Reshaping a minibinder against a HEPN domain protein

A lysine stands on a helix of the target, a HEPN domain-containing protein from Nitrospirota, offering a binder both a charged tip and a greasy stem. Leucines and an alanine lie nearby, bordered by glutamates.

Target sequence: MKERLMQARESMEEAKLLHKEKVGNKLVLAKLYHAMIYCLFALFRIKEIGHLTHADIIERFEKEYVMPGFFDASILKVLRHVYDLTHECDCEHMPVPADDDIRLTMQTAEEFITQTENCFKKM

Starting binder, 88 residues: MSKREKFEKYIEKLEKVAKLLEEPTKENRKEVIKILKEIKNLAGNDEDGSKVLEQIFIYELLSGEKDKQAEIAKELVEKLKEYLKKLP

Backbone model:
């Protein structure tokens, strides 16, 4: 669990560096998505994904954390949007995220990591 | 610089990326980002260079697991080498 949170923070740091260096918003988005997925791996204590898909884990997150009110629905909304963008079959036609979308996603991923870390501090 | 010469440089840089990702330490991952910036600068506003960066993004970073990123980078290098053979 601690390792998954370290991976989330690492992906977040890389996203920030890629954004600062203006390498490209698609690449920034991918790193932000990975940071959020690592948060889910921490919440569900996943050491190996096995047969689970990202869609399965996101659905569990909705049912177990968002619907009961432990996490804000806005986090799930952003996560699903990024999932949809990154899992389309035709990557060459994926629209380039606007700067405002990147800023919102960065803010959301930072909040997601913080709230996930707080879940483990209460223990 | 000719289109062929640019793509030869893209391939050279991506081969370095693939090698670094075989041992994806924090330092090696930072070096990968530096190389990606070099590719962006080389591409400028070139449509073909922008597509190379998008292919890197899609193949390498959508896997979600560090241990697969080197293999994905190597597959992209081979794809670009095949594309280079089609250039005049």
């Amino acid at each position: 669990m601690k390792e998954r949170l370290m991976q989330a923070r690492e992906s977040m740091e890389e996203a920030k560096l890629l954004h600062k260096e203006k390498v490209g918003n698609k690449l920034v988005l991918a790193k932000l998505y990975h940071a959020m997925i690592y948060c889910l791996f921490a919440l569900f204590r996943i050491k190996e994904i096995g047969h689970l898909t990202h869609a399965d884990i996101i659905e569990r997150f909705e049912k177990e954390y968002v619907m009961p009110g432990f996490f804000d629905a806005s986090i799930l909304k952003v996560l699903r949007h990024v999932y949809d963008l990154t899992h389309e079959c035709d990557c060459e036609h994926m629209p380039v995220p606007a700067d405002d979308d990147i800023r919102l996603t960065m803010q959301t991923a930072e909040e997601f990591i913080t709230q996930t870390e707080n879940c483990f501090k209460k223990m | 610089m000719s289109k062929r010469e640019k793509f030869e440089k893209y391939i050279e840089k991506l081969e370095k990326v693939a090698k670094l990702l075989e041992e994806p330490t924090k330092e090696n991952r930072k070096e990968v980002i530096k190389i990606l910036k070099e590719i962006k600068n080389l591409a400028g506003n070139d449509e073909d260079g922008s597509k190379v960066l998008e292919q890197i993004f899609i193949y390498e970073l959508l896997s979600g697991e560090k241990d697969k990123q080197a293999e994905i980078a190597k597959e992209l290098v081979e794809k670009l080498k095949e594309y280079l053979k089609k250039l005049p």

All structures and outcomes here are computed, and none has been checked by experiment.

That lysine is target K26. On the binder's third helix, E54 forms a salt bridge with it, while F57 rests against target K26, L27, A30 and M94. On the binder's second helix, I33 covers target E14, L17 and L18, and R29 and K37 pair with target E14 and E21. Each mutant makes swaps in the incumbent, the best binder so far, and is compared with it.

The first mutant swaps I to Y at position 33, G to H at 64 and E to W at 65, and is predicted to be very damaging. No reliable complex emerges. All three side chains grow, so crowding at the target's leucines or around the binder's loop may be responsible.

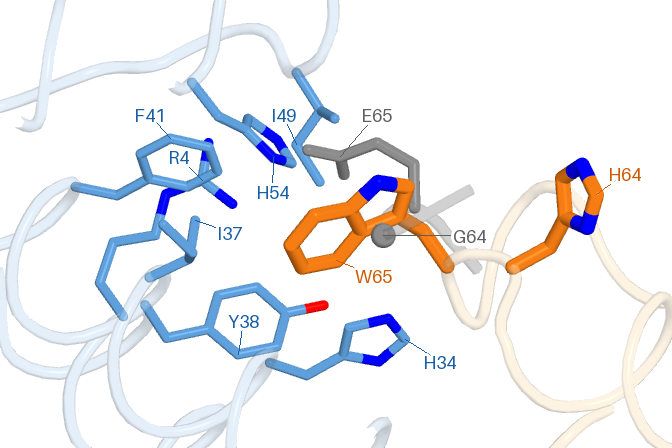
G to H at 64 and E to W at 65 near target R4, Y38 and F41, with old side chains gray, new ones orange and target residues blue. Only one of the repeated predictions is pictured each time, with dashes for its possible hydrogen bonds; the text counts only contacts that most of the models share.

Swapping L to Q at position 53 and G to E at 64 is predicted to be tolerated, though it does not displace the incumbent. Binder Q53 only grazes the target. Loop residue E64 keeps the backbone hydrogen bond to target Y38 and adds a bond to target H54, so an extra contact need not bring a gain.

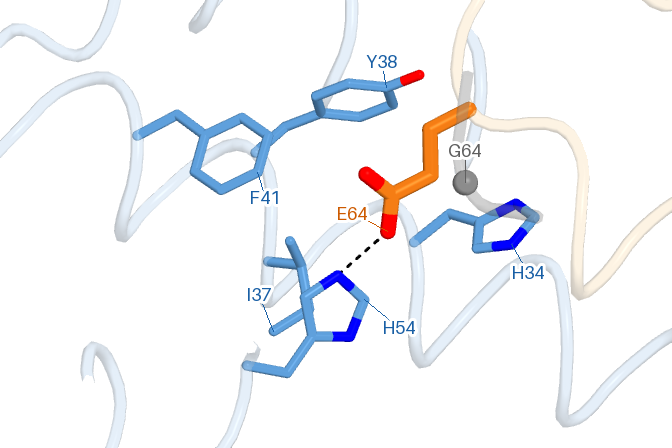
G to E at 64 beside target Y38 and H54.

With K to Q at position 40, Q to R at 55 and I to V at 58, computed binding goes down sharply. Shortening binder I58 may weaken its contact with target C91, but the docking is too uncertain to tell.

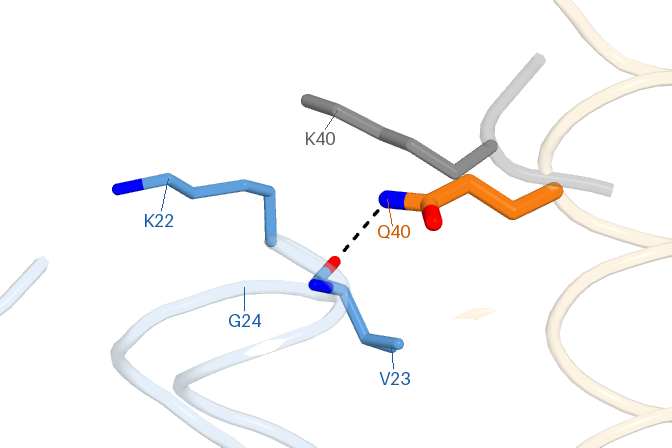
K to Q at 40 beside target K22 and V23.

Changing L to E at position 61 and A to L at 70 is disfavored by the calculation. Binder L61 lay close to target A30 and H34, where a charge may be unwelcome, while A70 had no lasting contact. The mutant finds no dependable placement.

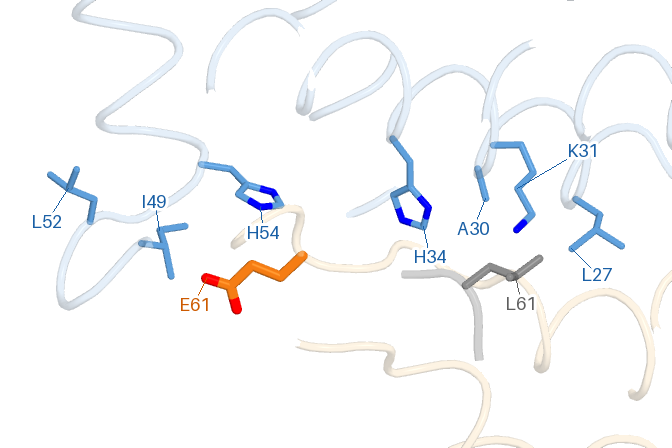
L to E at 61, overlaid on the incumbent's pose, near target A30 and H34.

For R to Q at position 29 and E to R at 54, the predicted effect is strongly negative. The bound arrangement is unresolved, but the swaps remove the partners of target E14 and K26, and an arginine would probably repel that lysine.

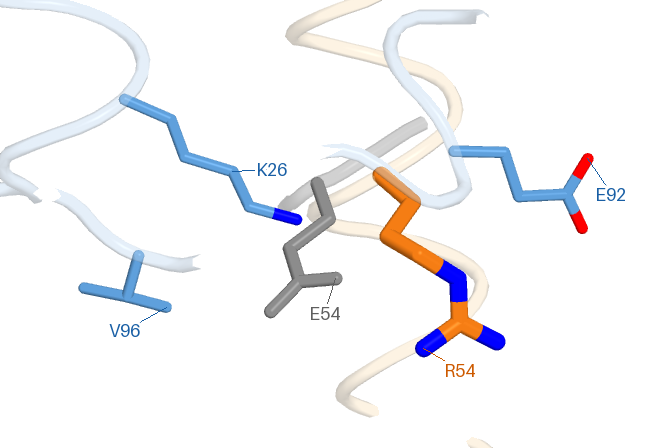
E to R at 54 near target K26 and E92.

The mutant with Q to F at position 55 and F to H at 57 is predicted to be damaging. It yields no trustworthy complex. Smaller and more polar than phenylalanine, histidine plausibly suits target L27, A30 and M94 less well.

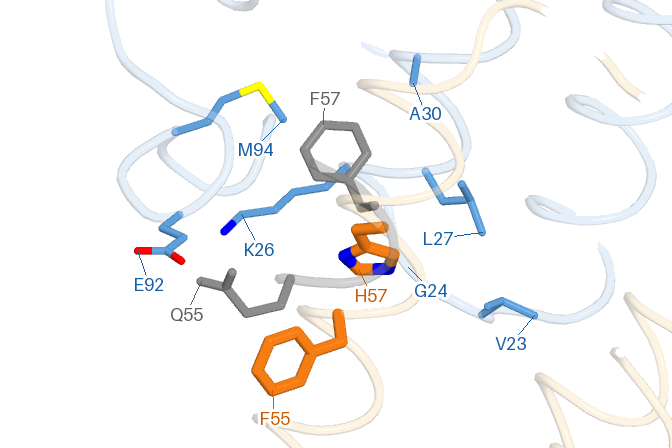
F to H at 57 and Q to F at 55 near target K26, L27 and M94.

Computed binding falls steeply with I to M at position 33 and F to Q at 57. Both helices have a central hydrophobic residue replaced, and without a settled model the blame cannot be divided.

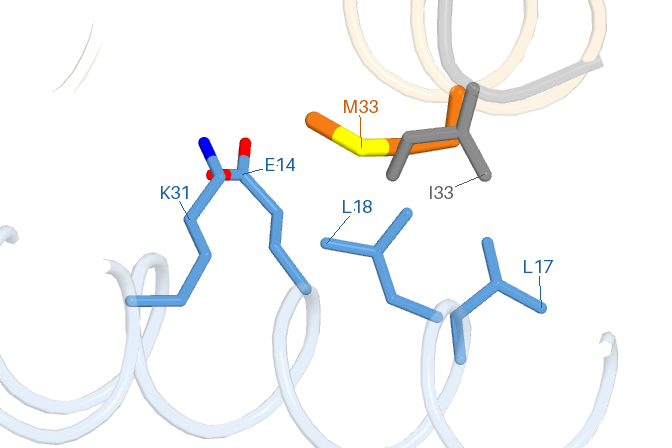
I to M at 33 beside target E14, L17 and L18.

Combining R to N at position 29, K to I at 37 and Q to F at 55 is predicted to be highly advantageous. Binder N29 gives up the salt bridge to target E14 for a hydrogen bond to target E10, and removes a positive charge near target K31. Binder I37 trades its salt bridge for packing against target L17, E21 and V23, plausibly extending the hydrophobic seam. Binder F55 makes no consistent contact, while K40 and E60 gain packing. No swap is isolated, and all three enter the incumbent.

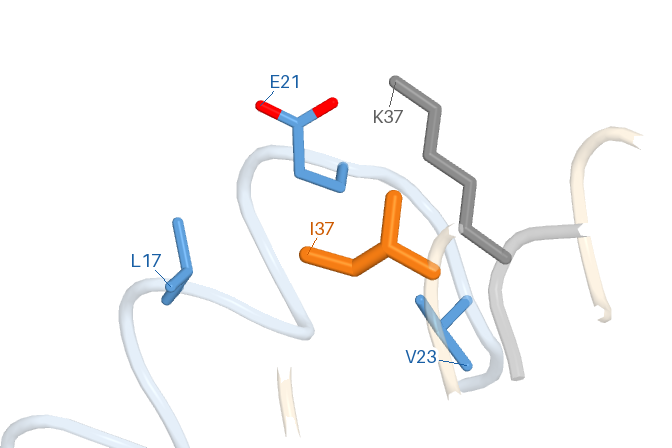
K to I at 37 beside target L17, E21 and V23.

Swapping K to P at position 26 and L to Y at 36 is favored by the calculation, and both are kept. Binder position 26 stays marginal to the interface. The old L36 only brushed the target, whereas the tyrosine reaches from the second helix onto target L18 and L27. That may explain the gain, although binder I58 and E60 lose some contacts.

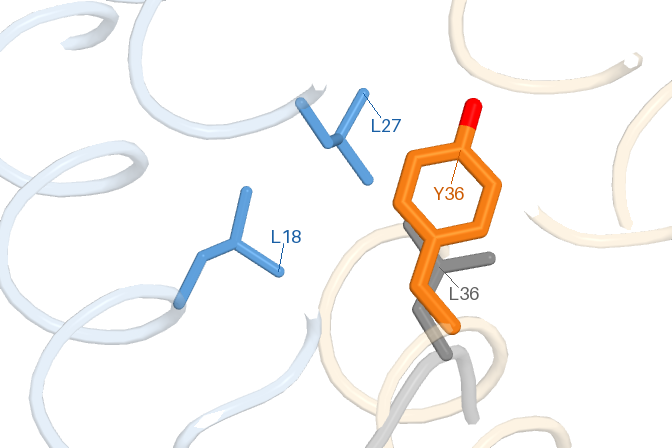
L to Y at 36 beside target L18 and L27.

With K to R at position 40 and S to N at 63, the predicted effect is neutral and the incumbent stays. Arginine lies against target V23 as lysine did, and binder position 63 still only skims target H34.

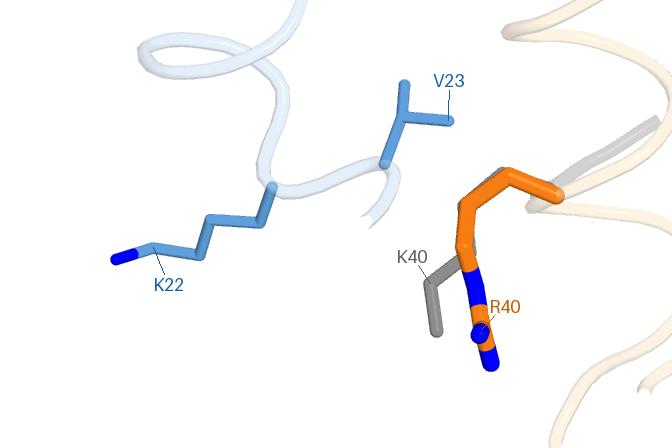
K to R at 40 beside target K22 and V23.

Changing I to L at position 37 and F to Y at 57 is strongly disfavored by the calculation. The leucine keeps target E21 but loses L17, and the tyrosine retains the old ring's partners. Burying a hydroxyl could be costly, but the contacts hardly explain so large a drop.

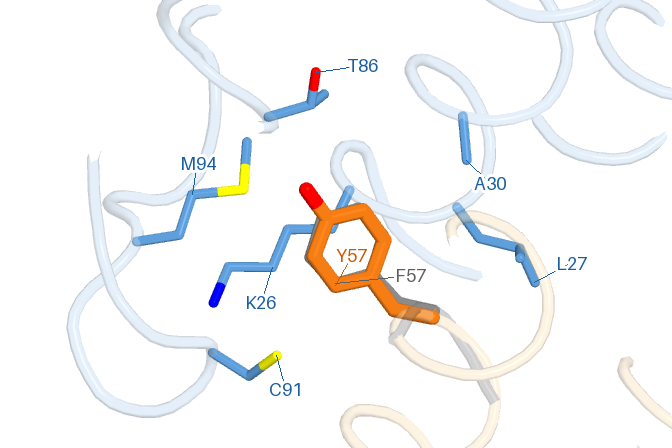
F to Y at 57 among target K26, A30 and M94.

For N to P at position 29 and K to E at 66, the predicted effect is negative. Proline still touches target E10 but cannot donate the hydrogen bond. On the binder's fourth helix, E66 loses the salt bridge that K66 made to target E14. The binder's loop also exchanges target R4 and Y38 for H54 and H87.

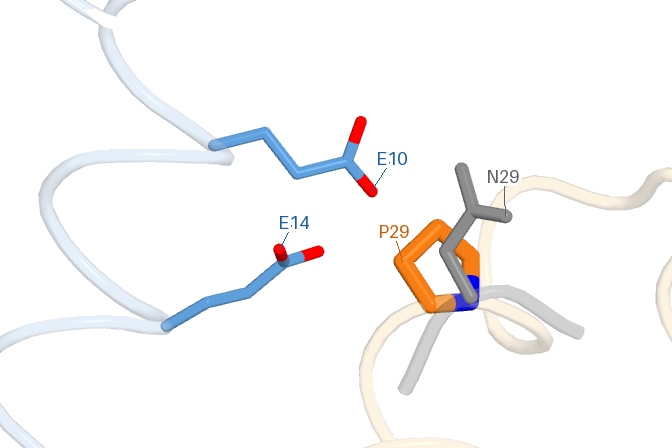
N to P at 29 near target E10 and E14.

The pair F to I at position 57 and E to W at 60 is predicted to be very damaging. Isoleucine meets target K26 and L27 but misses A30 and M94. Tryptophan holds none of the glutamate's contacts, which included a salt bridge to target K31 and a backbone hydrogen bond to target H34. Binder Y36 and I56 also lose their leucine contacts, suggesting a wider loosening.

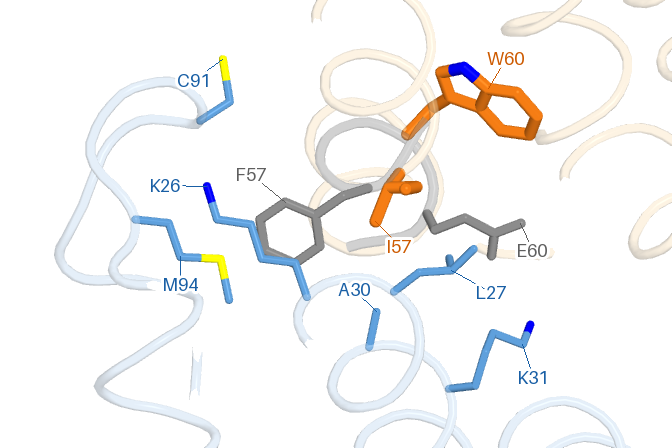
F to I at 57 and E to W at 60 near target K26, A30 and K31.

Computed binding goes down with K to Y at position 51, E to Y at 54 and E to Q at 65. Binder position 51 remains uninvolved, and Y54 hydrogen bonds to the backbone of target C91 and E92. Those bonds apparently fail to repay the lost salt bridges from binder E54 and E65 to target K26 and R4.

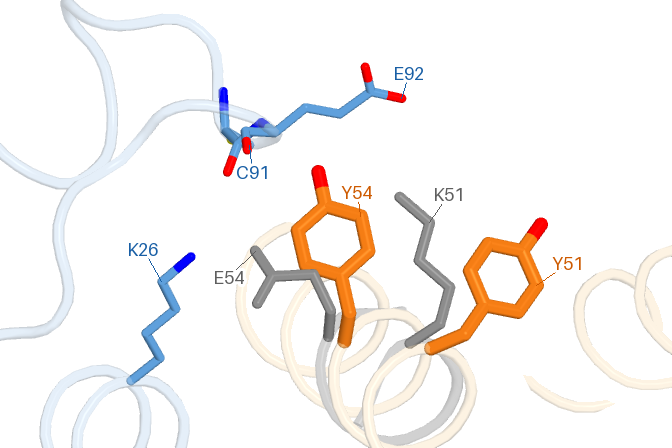
E to Y at 54 and K to Y at 51, with target K26, C91 and E92.

Swapping L to I at position 61 and S to G at 63 has a positive predicted effect, and this mutant becomes the incumbent. Binder I61 keeps target T86 and shifts from target C91 to A30. Glycine makes no stable contact but may let the end of the third helix adjust. Binder E60 regains packing with target K31 and a hydrogen bond to H34, while binder G64 loses its bond to target Y38.

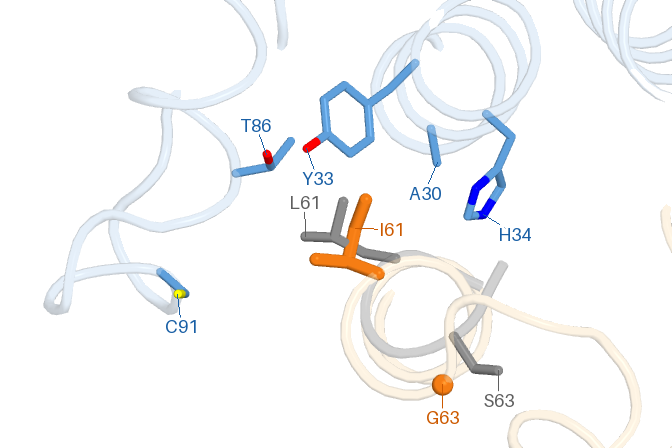
L to I at 61 and S to G at 63 near target A30, H34 and T86.

The calculation strongly disfavors I to L at position 33 with E to L at 60. No credible complex is modelled. Leucine cannot reproduce the glutamate's side-chain bonds to target K31 and H34, and the altered branching at binder position 33 may also matter.

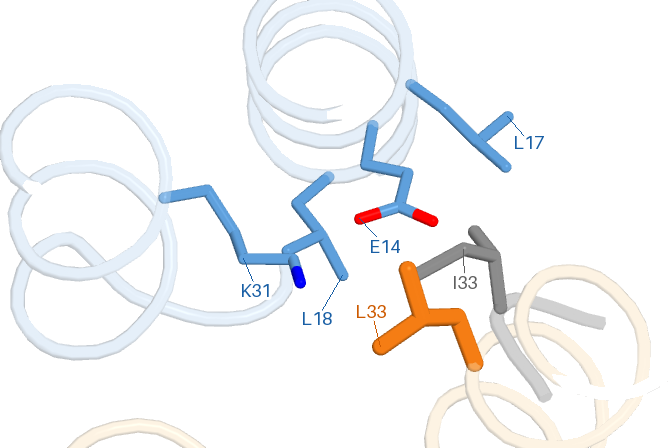
I to L at 33 beside target E14, L17 and L18.

Changing I to K at position 37 and E to Q at 54 is predicted to be damaging. Lysine restores the salt bridge to target E21 but leaves target L17. Glutamine hydrogen bonds to target K26 without pairing its charge. Salt bridges seem to differ in worth according to where they sit.

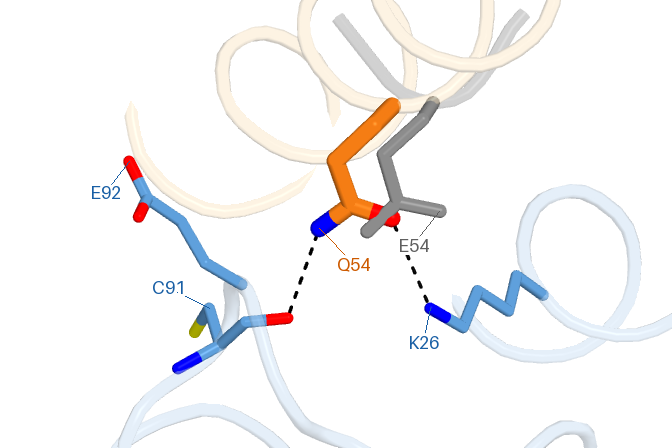
E to Q at 54 near target K26, C91 and E92.

With E to L at position 54 and Q to D at 69, computed binding goes far down. The leucine leaves target K26 for E92, binder position 69 loses a faint touch on target H34, and binder E60 sheds contacts. The missing charge pair is again a likely contributor.

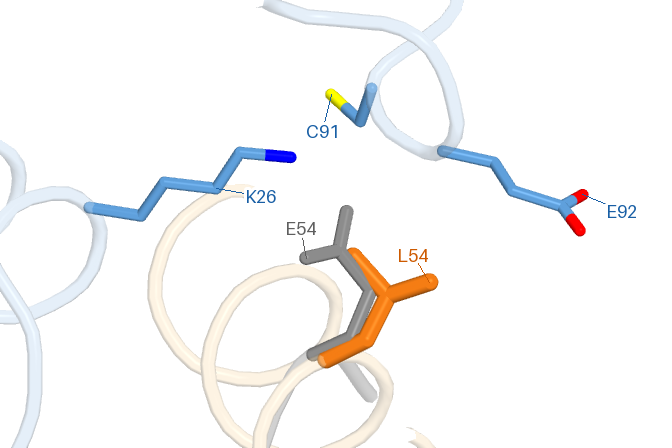
E to L at 54 near target K26 and E92.

For E to R at position 65, K to Q at 66 and Q to L at 69, the predicted effect is strongly negative. Removing binder K66 takes a like charge away from target K31, but the salt bridge to target R4 disappears and binder N29 and E60 lose contacts, which probably outweighs any relief.

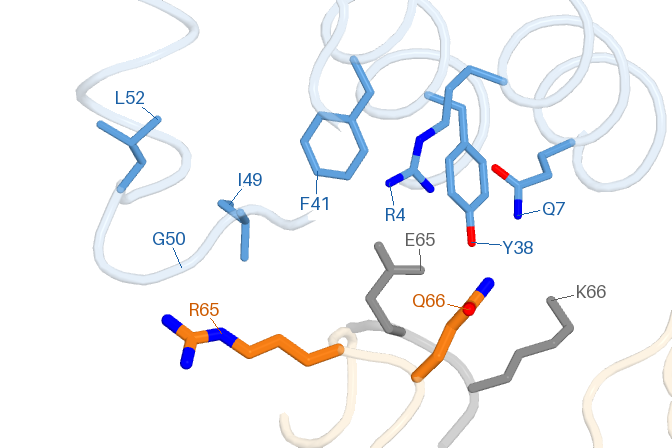
E to R at 65 and K to Q at 66 near target R4, Y38 and F41.

The best design overall is the incumbent carrying P26, N29, Y36, I37, F55, I61 and G63. It is predicted to bind far better than the start, with a confidently modelled interface.

Final sequence: MSKREKFEKYIEKLEKVAKLLEEPTPENNKEVIKIYIEIKNLAGNDEDGSKVLEFIFIYEILGGEKDKQAEIAKELVEKLKEYLKKLP

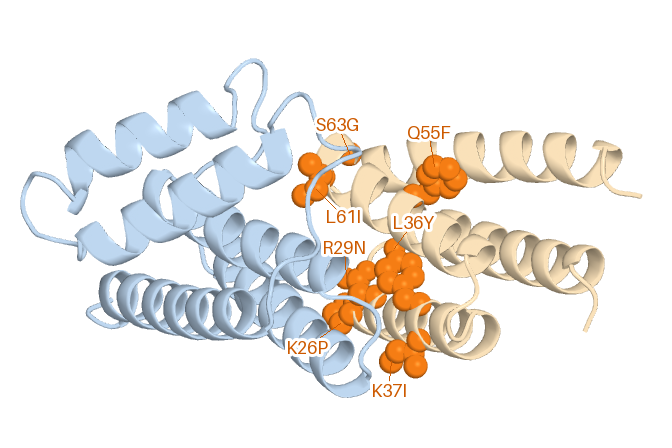
The final complex, with the target pale blue, the binder pale orange and side chains that differ from the start as orange spheres.

The predictions favor a binder that covers the target's hydrophobic strip with closely fitted side chains: I33 and I37 over target L17 and its neighbors, Y36 and I56 on target L27, F57 among target K26, A30 and M94, and I61 against target A30 and T86. Around that strip they favor glutamates at binder positions 54, 60 and 65, facing target K26, K31 and R4, and a neutral hydrogen bond donor at 29, facing target E10. Because the swaps came in groups, these preferences are inferences. They argue against removing or reversing those acidic charges, replacing F57 even with another ring, or assuming that leucine can stand in for isoleucine.